The surface this binder covers is mostly helical, with a few strand residues along one side. It is a mixed patch: greasy and aromatic side chains lie among lysines, acids and polar groups. It belongs to the small ribosomal subunit protein uS7 from a Planctomycetota bacterium, a member of a family that binds ribosomal RNA. The binder is a 72-residue minibinder built from three helices. Every structure and every binding effect described here was computed; none was measured.

Target, uS7: MPRNYKSTAVLQRPDPRFQSMLATKIINKLMYSGKRSTAQEIFYDALALAQKKLNVEDQAEIFNKAVENIRPAVEVRSKRVGGANYQVPREVKRARQQSLAIRWLVDNARKKKGKPMANRLSEELVDAFNGTGASVAWKEAVHKMAEANRAYAHYAR
Starting binder: DDESYSELFKKIFAAVEEYEKLLKKVLKKEDLSKDDAKEIQKMNNEVMSTQDPERFLKLLKEAIKFFKKILQ

Predicted structure:
């Protein structure tokens, strides 16, 4: 029985600096080996760097807008019909949109080279805030592939 | 700073646009063979199953080459 799920859910609290569950979820994705304070410092440093570049007064606007620009509205999912697999476009539920956006933001920042993680994350945040960069490009590719698979949409019904 | 990474996503965007265009054409092709339709489906499944950008680009390029051959 999933009693541990309830305990884990209760332990996830809004980030105290921003009063934001989104910030908490980004910090959790950044975390290595349970080192939350290290991940927190990386995130806050990245926001300070991004704020300087964007000249934005409210740091919370940076991660909120960046994540919003990355959220996919649609994706393709495999569906088995008559013994064959088809790639079928499907709307993405709001909670999954946020999870995917956070994953892409952090993963694409990690793939950058030759600099500390705070700088890498800052660059991805700045780009996504401006509607560009690897994370937004991947979201756009996912949307375009969903459009490409429109011929299979009737299998989702 | 990693110009190679930025260039990768430029190539992905271009390949995705071409893939969409060609996939729509091959699926509408009159008298598309049963074997070709099955291979198109298989390639489309492979492309959609990866989350690695470099592998995604490689699979797109392979599929585009095949679609162009069908359309000749």
């Amino acid at each position: 029985m999933p009693r541990n799920y309830k305990s884990t859910a209760v332990l996830q609290r809004p980030d105290p600096r921003f009063q934001s569950m989104l910030a908490t979820k980004i910090i959790n994705k950044l975390m290595y080996s349970g080192k939350r304070s290290t991940a927190q410092e990386i995130f806050y440093d990245a926001l300070a760097l991004a704020q300087k570049k964007l000249n934005v007064e409210d740091q919370a606007e940076i991660f909120n807008k960046a994540v919003e620009n990355i959220r996919p509205a649609v994706e393709v999912r495999s569906k088995r019909v008559g013994g064959a697999n088809y790639q079928v476009p499907r709307e993405v539920k709001r909670a999954r949109q946020q999870s995917l956006a956070i994953r892409w933001l952090v993963d694409n920042a990690r793939k950058k080279k030759g600099k500390p993680m705070a700088n890498r994350l800052s660059e991805e945040l700045v780009d996504a805030f401006n509607g560009t960069g690897a994370s937004v490009a991947w979201k756009e590719a996912v949307h375009k592939m969903a459009e490409a698979n429109r011929a299979y949409a009737h299998y989702a019904r | 700073d990693d110009e190679s990474y930025s260039e990768l996503f430029k190539k992905i965007f271009a390949a995705v646009e071409e893939y969409e265009k060609l996939l729509k054409k091959v699926l509408k092709k009159e008298d598309l063979s049963k074997d070709d339709a099955k291979e198109i489906q298989k390639m489309n499944n492979e492309v959609m199953s990866t989350q690695d950008p470099e592998r995604f680009l490689k699979l797109l390029k392979e599929a585009i080459k095949f679609f162009k051959k069908i359309l000749q």

In the starting model, the binder's helix 1 did much of the covering. Its Phe9 lay against the target's Ala134, Ala137 and Trp138, Val16 sat by Ala141, Lys144 and Met145, and Leu27 met Tyr152. Helix 2 addressed the strand residues: Asn45 hydrogen-bonded to Gln87 and to the backbone of Asn85, while Met48 nestled among Val76, Gln87 and Met145. From helix 3, Pro53 and Phe56 covered Trp138. Each round below tested one or more mutations on the working design, the best version so far.

Round 1 took glutamate 30 to aspartate, in the loop after helix 1. It seems that this variant is predicted to bind the target about as strongly as the working design, which stayed unchanged. Neither side chain had a steady contact with the target, and both carry a negative charge, so there was probably little to gain or lose.

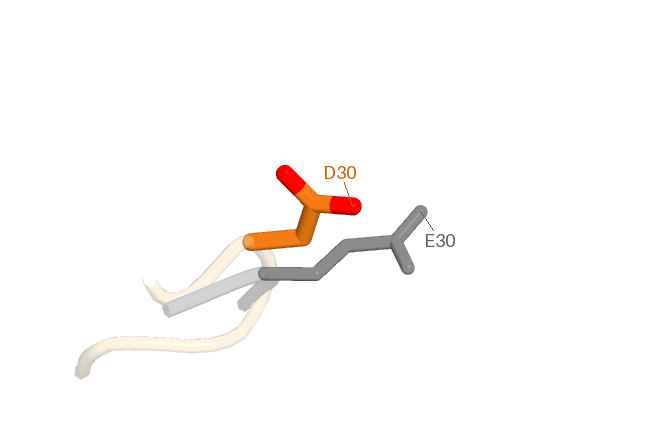
Close-up of glutamate 30 to aspartate, with the old side chain in gray and the new one in orange; no target residue is close enough to be drawn. Each close-up shows one of several predicted models, with close polar atoms joined by dashes; some don't hold up in repeat predictions, and the text doesn't count them.

Round 2 combined phenylalanine 9 to tyrosine in helix 1, glutamine 41 to arginine in helix 2 and glutamine 51 to aspartate in a loop. The predicted effect of the trio was favorable for binding, and it became the working design. Tyr9 kept Phe9's contacts with Ala134, Ala137 and Trp138. Gln41 had touched Tyr86 and hydrogen-bonded to the backbone of Asn85; Arg41 kept both and added Ala84 and the side of Asn85. Residue 51 stayed on the fringe. The longer arginine may have helped by covering more surface, but the three mutations can't be separated.

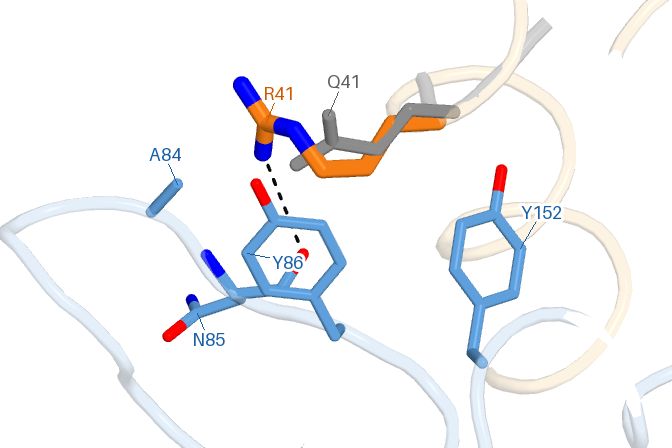
Close-up of glutamine 41 to arginine, with target residues Ala84, Asn85, Tyr86 and Tyr152.

Round 3 changed three residues: aspartate 2 to asparagine and phenylalanine 13 to tyrosine in helix 1, and asparagine 44 to aspartate in helix 2. The interface was predicted to be as stable as before, so the working design stood. Asn2, having no charge, lost Asp2's salt bridge with the target's Lys112. Phe13 had packed against Ala137, Glu140, Ala141 and Lys144, whereas Tyr13 only grazed Glu140. Asp44 kept the hydrogen bond to Asn149 and gained contact with Gln87. Gains and losses may have offset each other, though the model doesn't show how.

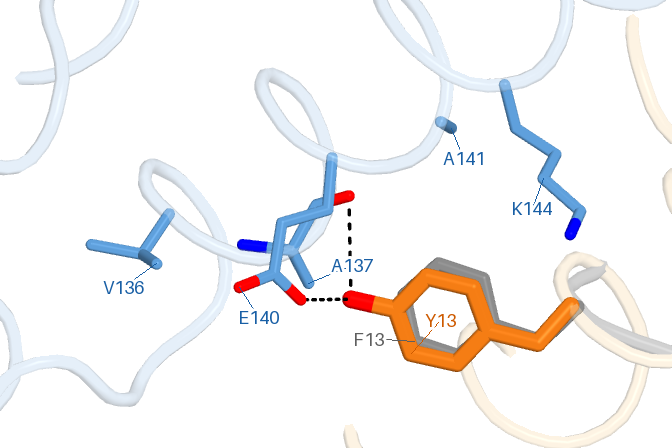
Close-up of phenylalanine 13 to tyrosine, with target residues Val136, Ala137, Glu140, Ala141 and Lys144.

Round 4 was a single mutation in helix 3, leucine 60 to valine. With it, the binder was expected to end up binding about as well as before, and the working design was kept. Leu60 had rested on the target's Met145, and the shorter Val60 no longer reached it. That one contact probably contributed little.

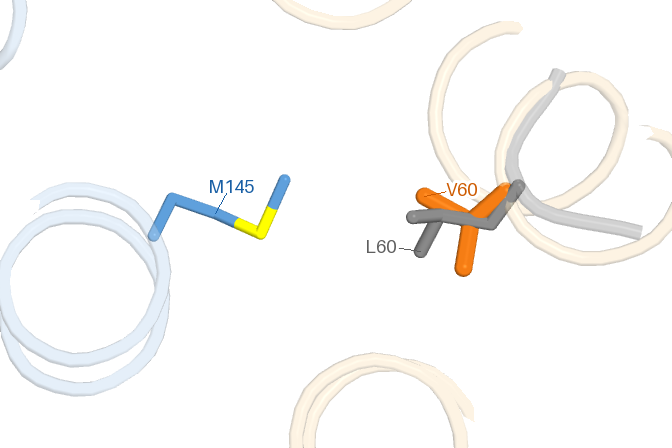
Close-up of leucine 60 to valine, with target residue Met145.

Round 5 returned to helix 2 with arginine 41 to leucine. From what the model says, this likely has no effect on binding, and Arg41 stayed. Leucine can't make a side-chain hydrogen bond, so the link to the backbone of Asn85 was lost, along with the contacts to Ala84 and Asn85. Leu41 held on to Tyr86 and picked up Tyr152, and greasy contact with those two rings may have made up the difference.

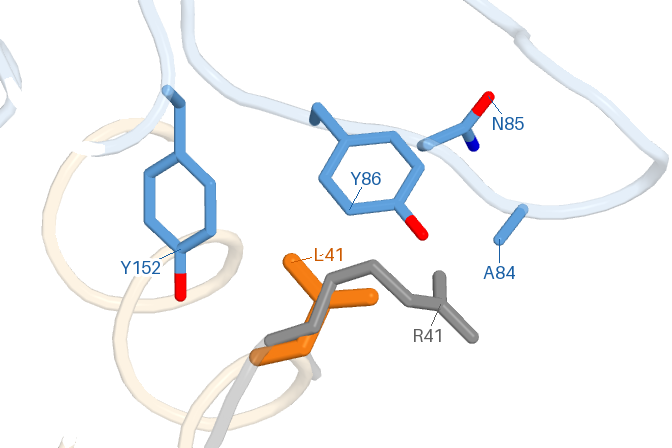
Close-up of arginine 41 to leucine, with target residues Ala84, Asn85, Tyr86 and Tyr152.

Round 6 put together phenylalanine 13 to valine, arginine 41 to tryptophan and asparagine 45 to leucine. This variant was predicted to bind the target far less strongly than the working design, so it was dropped. Val13 kept only Ala137 of Phe13's four contacts. Trp41 still met Tyr86 and the backbone of Asn85, and added Tyr152. Leu45 sat against Gln87 but, with no polar group in its side chain, lost both of Asn45's hydrogen bonds. Those losses may all have counted; the round can't rank them.

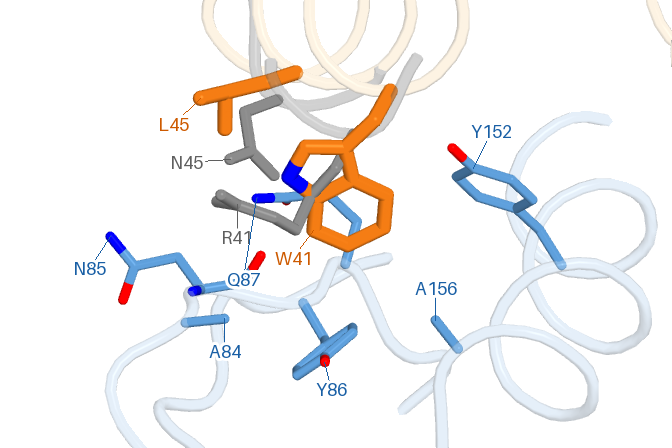
Close-up of arginine 41 to tryptophan and asparagine 45 to leucine, with target residues Ala84, Asn85, Tyr86, Gln87, Tyr152 and Ala156.

Round 7 paired glutamate 20 to arginine, in helix 1, with asparagine 44 to aspartate. The predicted effect was strongly unfavorable for binding, and the working design held. Glu20 had sat on Ala148 with the target's like-charged Glu147 nearby. Arg20 kept Ala148, and Asp44 kept the hydrogen bond to Asn149. The contacts therefore don't explain so large a drop.

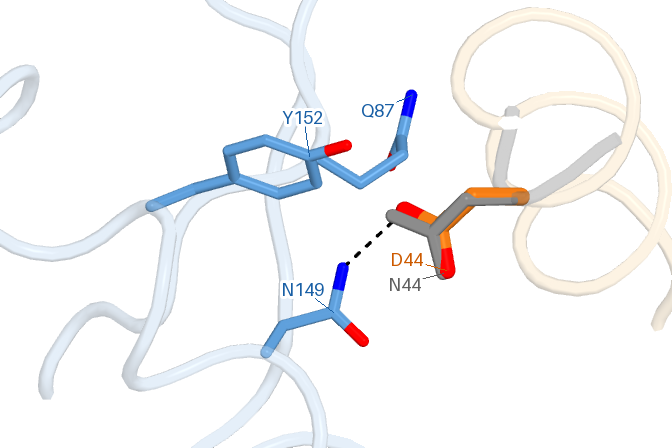
Close-up of asparagine 44 to aspartate, with target residues Gln87, Asn149 and Tyr152.

Round 8 changed threonine 50 to valine in the loop between helices 2 and 3. The interface was predicted to be as stable as before, and Thr50 was retained. Both side chains are similar in size and came only marginally near the target's Trp138, which fits the lack of effect.

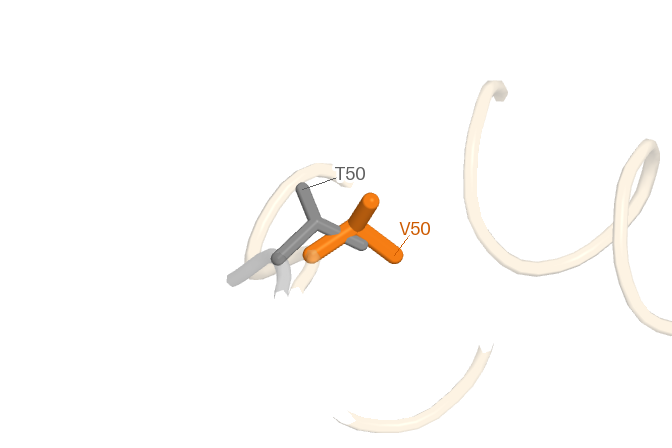
Close-up of threonine 50 to valine; no target residue is close enough to be drawn.

Round 9 tested tyrosine 5 to phenylalanine, methionine 48 to glutamate and aspartate 51 to leucine. The binder was predicted to end up binding much worse, and none of the three was kept. Phe5 still lay on Lys111 and Ala134 but, lacking the hydroxyl, lost Tyr5's hydrogen bond to Asn108. Glu48 stayed beside Val76, Gln87 and Met145 and gained a hydrogen bond to Asn149. Leu51 remained at the margin near Trp138. A charge set against greasy Val76 and Met145 is a plausible culprit, but not an isolated one.

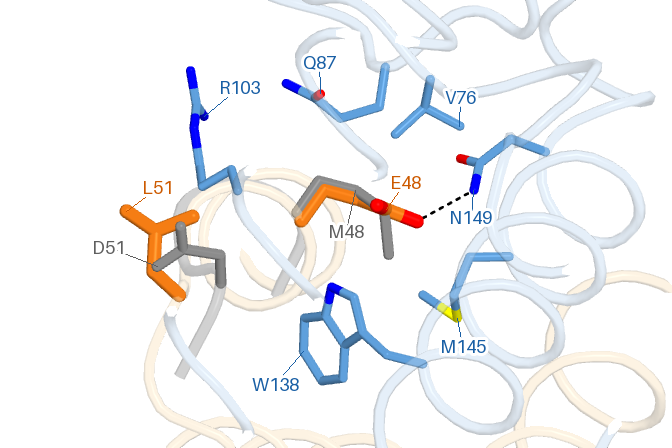
Close-up of methionine 48 to glutamate and aspartate 51 to leucine, with target residues Val76, Gln87, Arg103, Trp138, Met145 and Asn149.

Round 10 joined valine 47 to arginine, in helix 2, with aspartate 51 to glutamate. From what the model says, the pair likely has no effect on binding, so the working design carried on. Arg47 only skirted Gln87 and Met145. Glu51, one carbon longer than Asp51, formed a salt bridge with Arg103 and met Trp104 and Trp138, but it also came near the like-charged Asp107. That repulsion may have offset some of the gain.

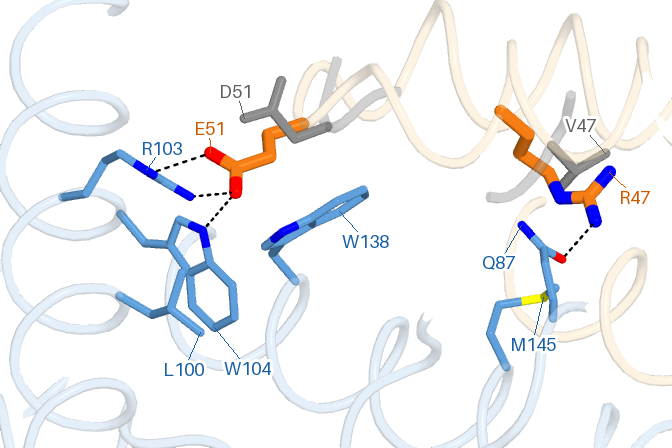
Close-up of valine 47 to arginine and aspartate 51 to glutamate, with target residues Gln87, Leu100, Arg103, Trp104, Trp138 and Met145.

Round 11 held phenylalanine 13 to methionine and arginine 41 to glycine. It seems that this variant is predicted to bind less strongly than the working design, which was left as it was. Met13 kept Glu140, Ala141 and Lys144 but not Ala137. Gly41, with no side chain to offer, gave up Arg41's contacts with Ala84, Asn85 and Tyr86. Lost coverage at both sites is a reasonable explanation, with the shares unknown.

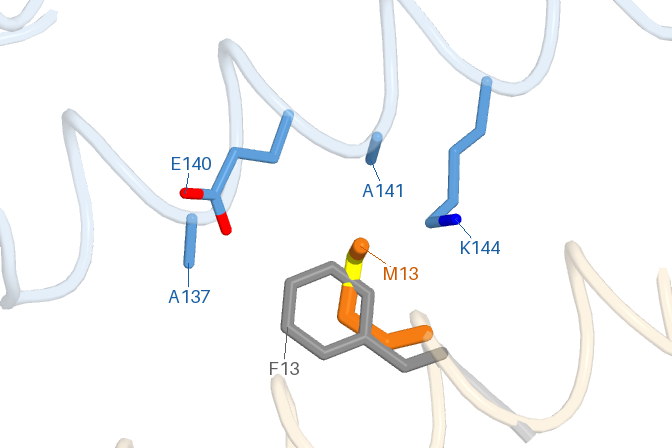
Close-up of phenylalanine 13 to methionine, with target residues Ala137, Glu140, Ala141 and Lys144.

Round 12 brought leucine 27 to threonine, arginine 41 to tryptophan and asparagine 44 to tyrosine. The predicted effect was unfavorable for binding, and the set was discarded. Yet contacts grew: Thr27 touched Tyr152 and Tyr155, Trp41 reached Tyr86, Asn149, Tyr152 and Ala153, and Tyr44 met Val76, Gln87, Met145 and Asn149. The hydrogen bonds from Arg41 and Asn44 were gone, which may have mattered more than the added bulk.

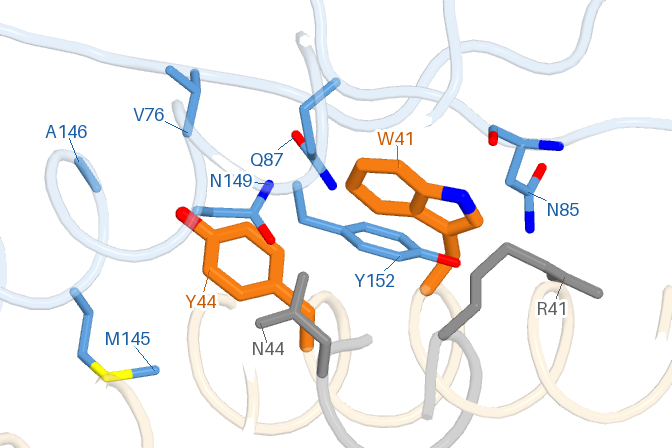
Close-up of arginine 41 to tryptophan and asparagine 44 to tyrosine, with target residues Val76, Asn85, Gln87, Met145, Ala146, Asn149 and Tyr152.

Round 13 made one mutation in helix 2, isoleucine 40 to methionine. The interface was predicted to be more stable, and Met40 joined the working design. Both side chains merely brushed the target's Tyr152. Elsewhere Leu23 gained contact with Tyr152, while Tyr5 lost its hydrogen bond to Asn108. These contacts don't account for the improvement.

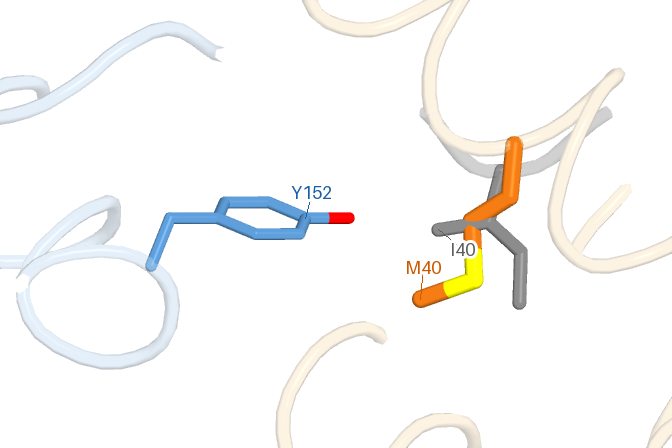
Close-up of isoleucine 40 to methionine, with target residue Tyr152.

Round 14 coupled valine 16 to isoleucine, in helix 1, with phenylalanine 56 to leucine, in helix 3. The binder was predicted to end up binding better, and both mutations were carried forward. Ile16 kept Lys144 and Met145 and added Ala141, while Leu56 held the same two partners as Phe56, Trp138 and Met145. Isoleucine's extra carbon may have filled space beside Ala141, but the two changes were never tested apart.

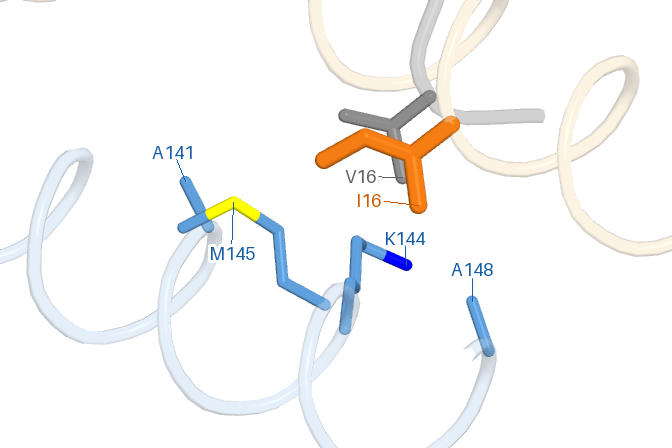
Close-up of valine 16 to isoleucine, with target residues Ala141, Lys144, Met145 and Ala148.

Round 15 tried phenylalanine 13 to valine by itself. From what the model says, this likely diminishes binding, so Phe13 stayed. Phe13 had covered Glu140, Ala141 and Lys144; the much smaller Val13 touched only Lys144. A new salt bridge between the binder's Glu17 and Lys144 probably didn't compensate for the lost bulk.

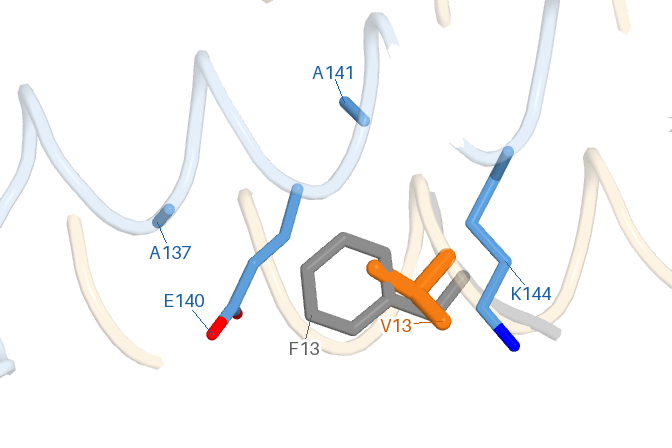
Close-up of phenylalanine 13 to valine, with target residues Ala137, Glu140, Ala141 and Lys144.

Round 16 altered helix 2 at three places: methionine 40 to arginine, valine 47 to alanine and methionine 48 to glutamate. The predicted effect was strongly unfavorable for binding, and the set was rejected. The whole binder shifted on the target. Arg40 gained Tyr86 and a hydrogen bond to Tyr152, and Ala47 was only marginally near Gln87. Met48 had been packed among Val76, Gln87, Met145 and Asn149, but Glu48 was left loosely near Arg77 and Ser78. Swapping a greasy side chain for a charged one there may have helped dislodge the binder.

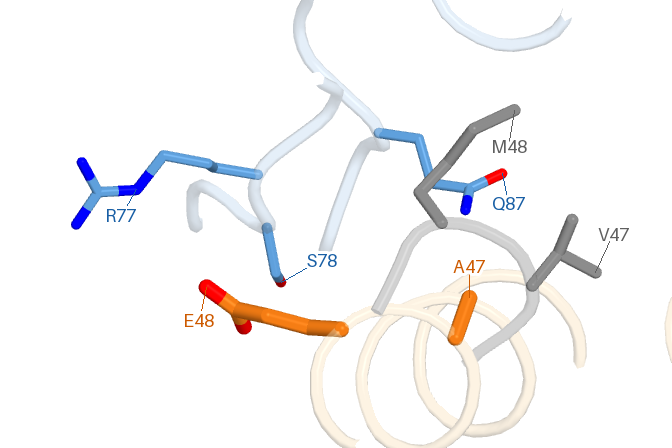
Close-up of valine 47 to alanine and methionine 48 to glutamate, the old binder laid onto the new pose, with target residues Arg77, Ser78 and Gln87.

The best design of the run was therefore the one from round 14, predicted to bind far more strongly than the start. It carries Tyr9, Ile16, Met40, Arg41, Asp51 and Leu56.

Final binder: DDESYSELYKKIFAAIEEYEKLLKKVLKKEDLSKDDAKEMRKMNNEVMSTDDPERLLKLLKEAIKFFKKILQ

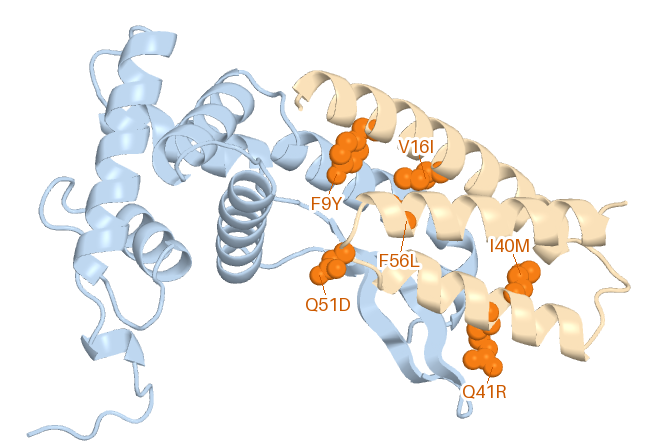
The whole final complex, target in pale blue and binder in pale orange, with the side chains that differ from the start as orange spheres.

What does this target want from a binder? The predictions favor a large aromatic at position 13, against Glu140, Ala141 and Lys144. Valine alone weakened predicted binding there, methionine appeared in a weaker pair, and tyrosine was tolerated in a mixed set. Nearby, they favor greasy side chains at 16 and 56 around Met145 and Trp138, with isoleucine and leucine the best pair seen.

On helix 2, position 48 appears to want an uncharged, greasy side chain such as methionine; glutamate was present in two of the sharpest predicted drops, though never alone. Asparagine at 45 is worth keeping for its hydrogen bonds to Gln87 and the backbone of Asn85, since leucine appeared only in a set that fared far worse. Position 41 is more forgiving: arginine and leucine came out alike in the predictions, while glycine and tryptophan appeared only in weaker combinations. Methionine at 40 improved predicted binding on its own, for reasons the contacts don't reveal.

Arginine at 20 is best avoided, with some doubt, because it was tested only alongside aspartate 44, though that partner had been harmless in another mix. The gentle swaps tried at 30, 50 and 60 made no predicted difference, so effort is better spent on the positions that face the target's helices and strands.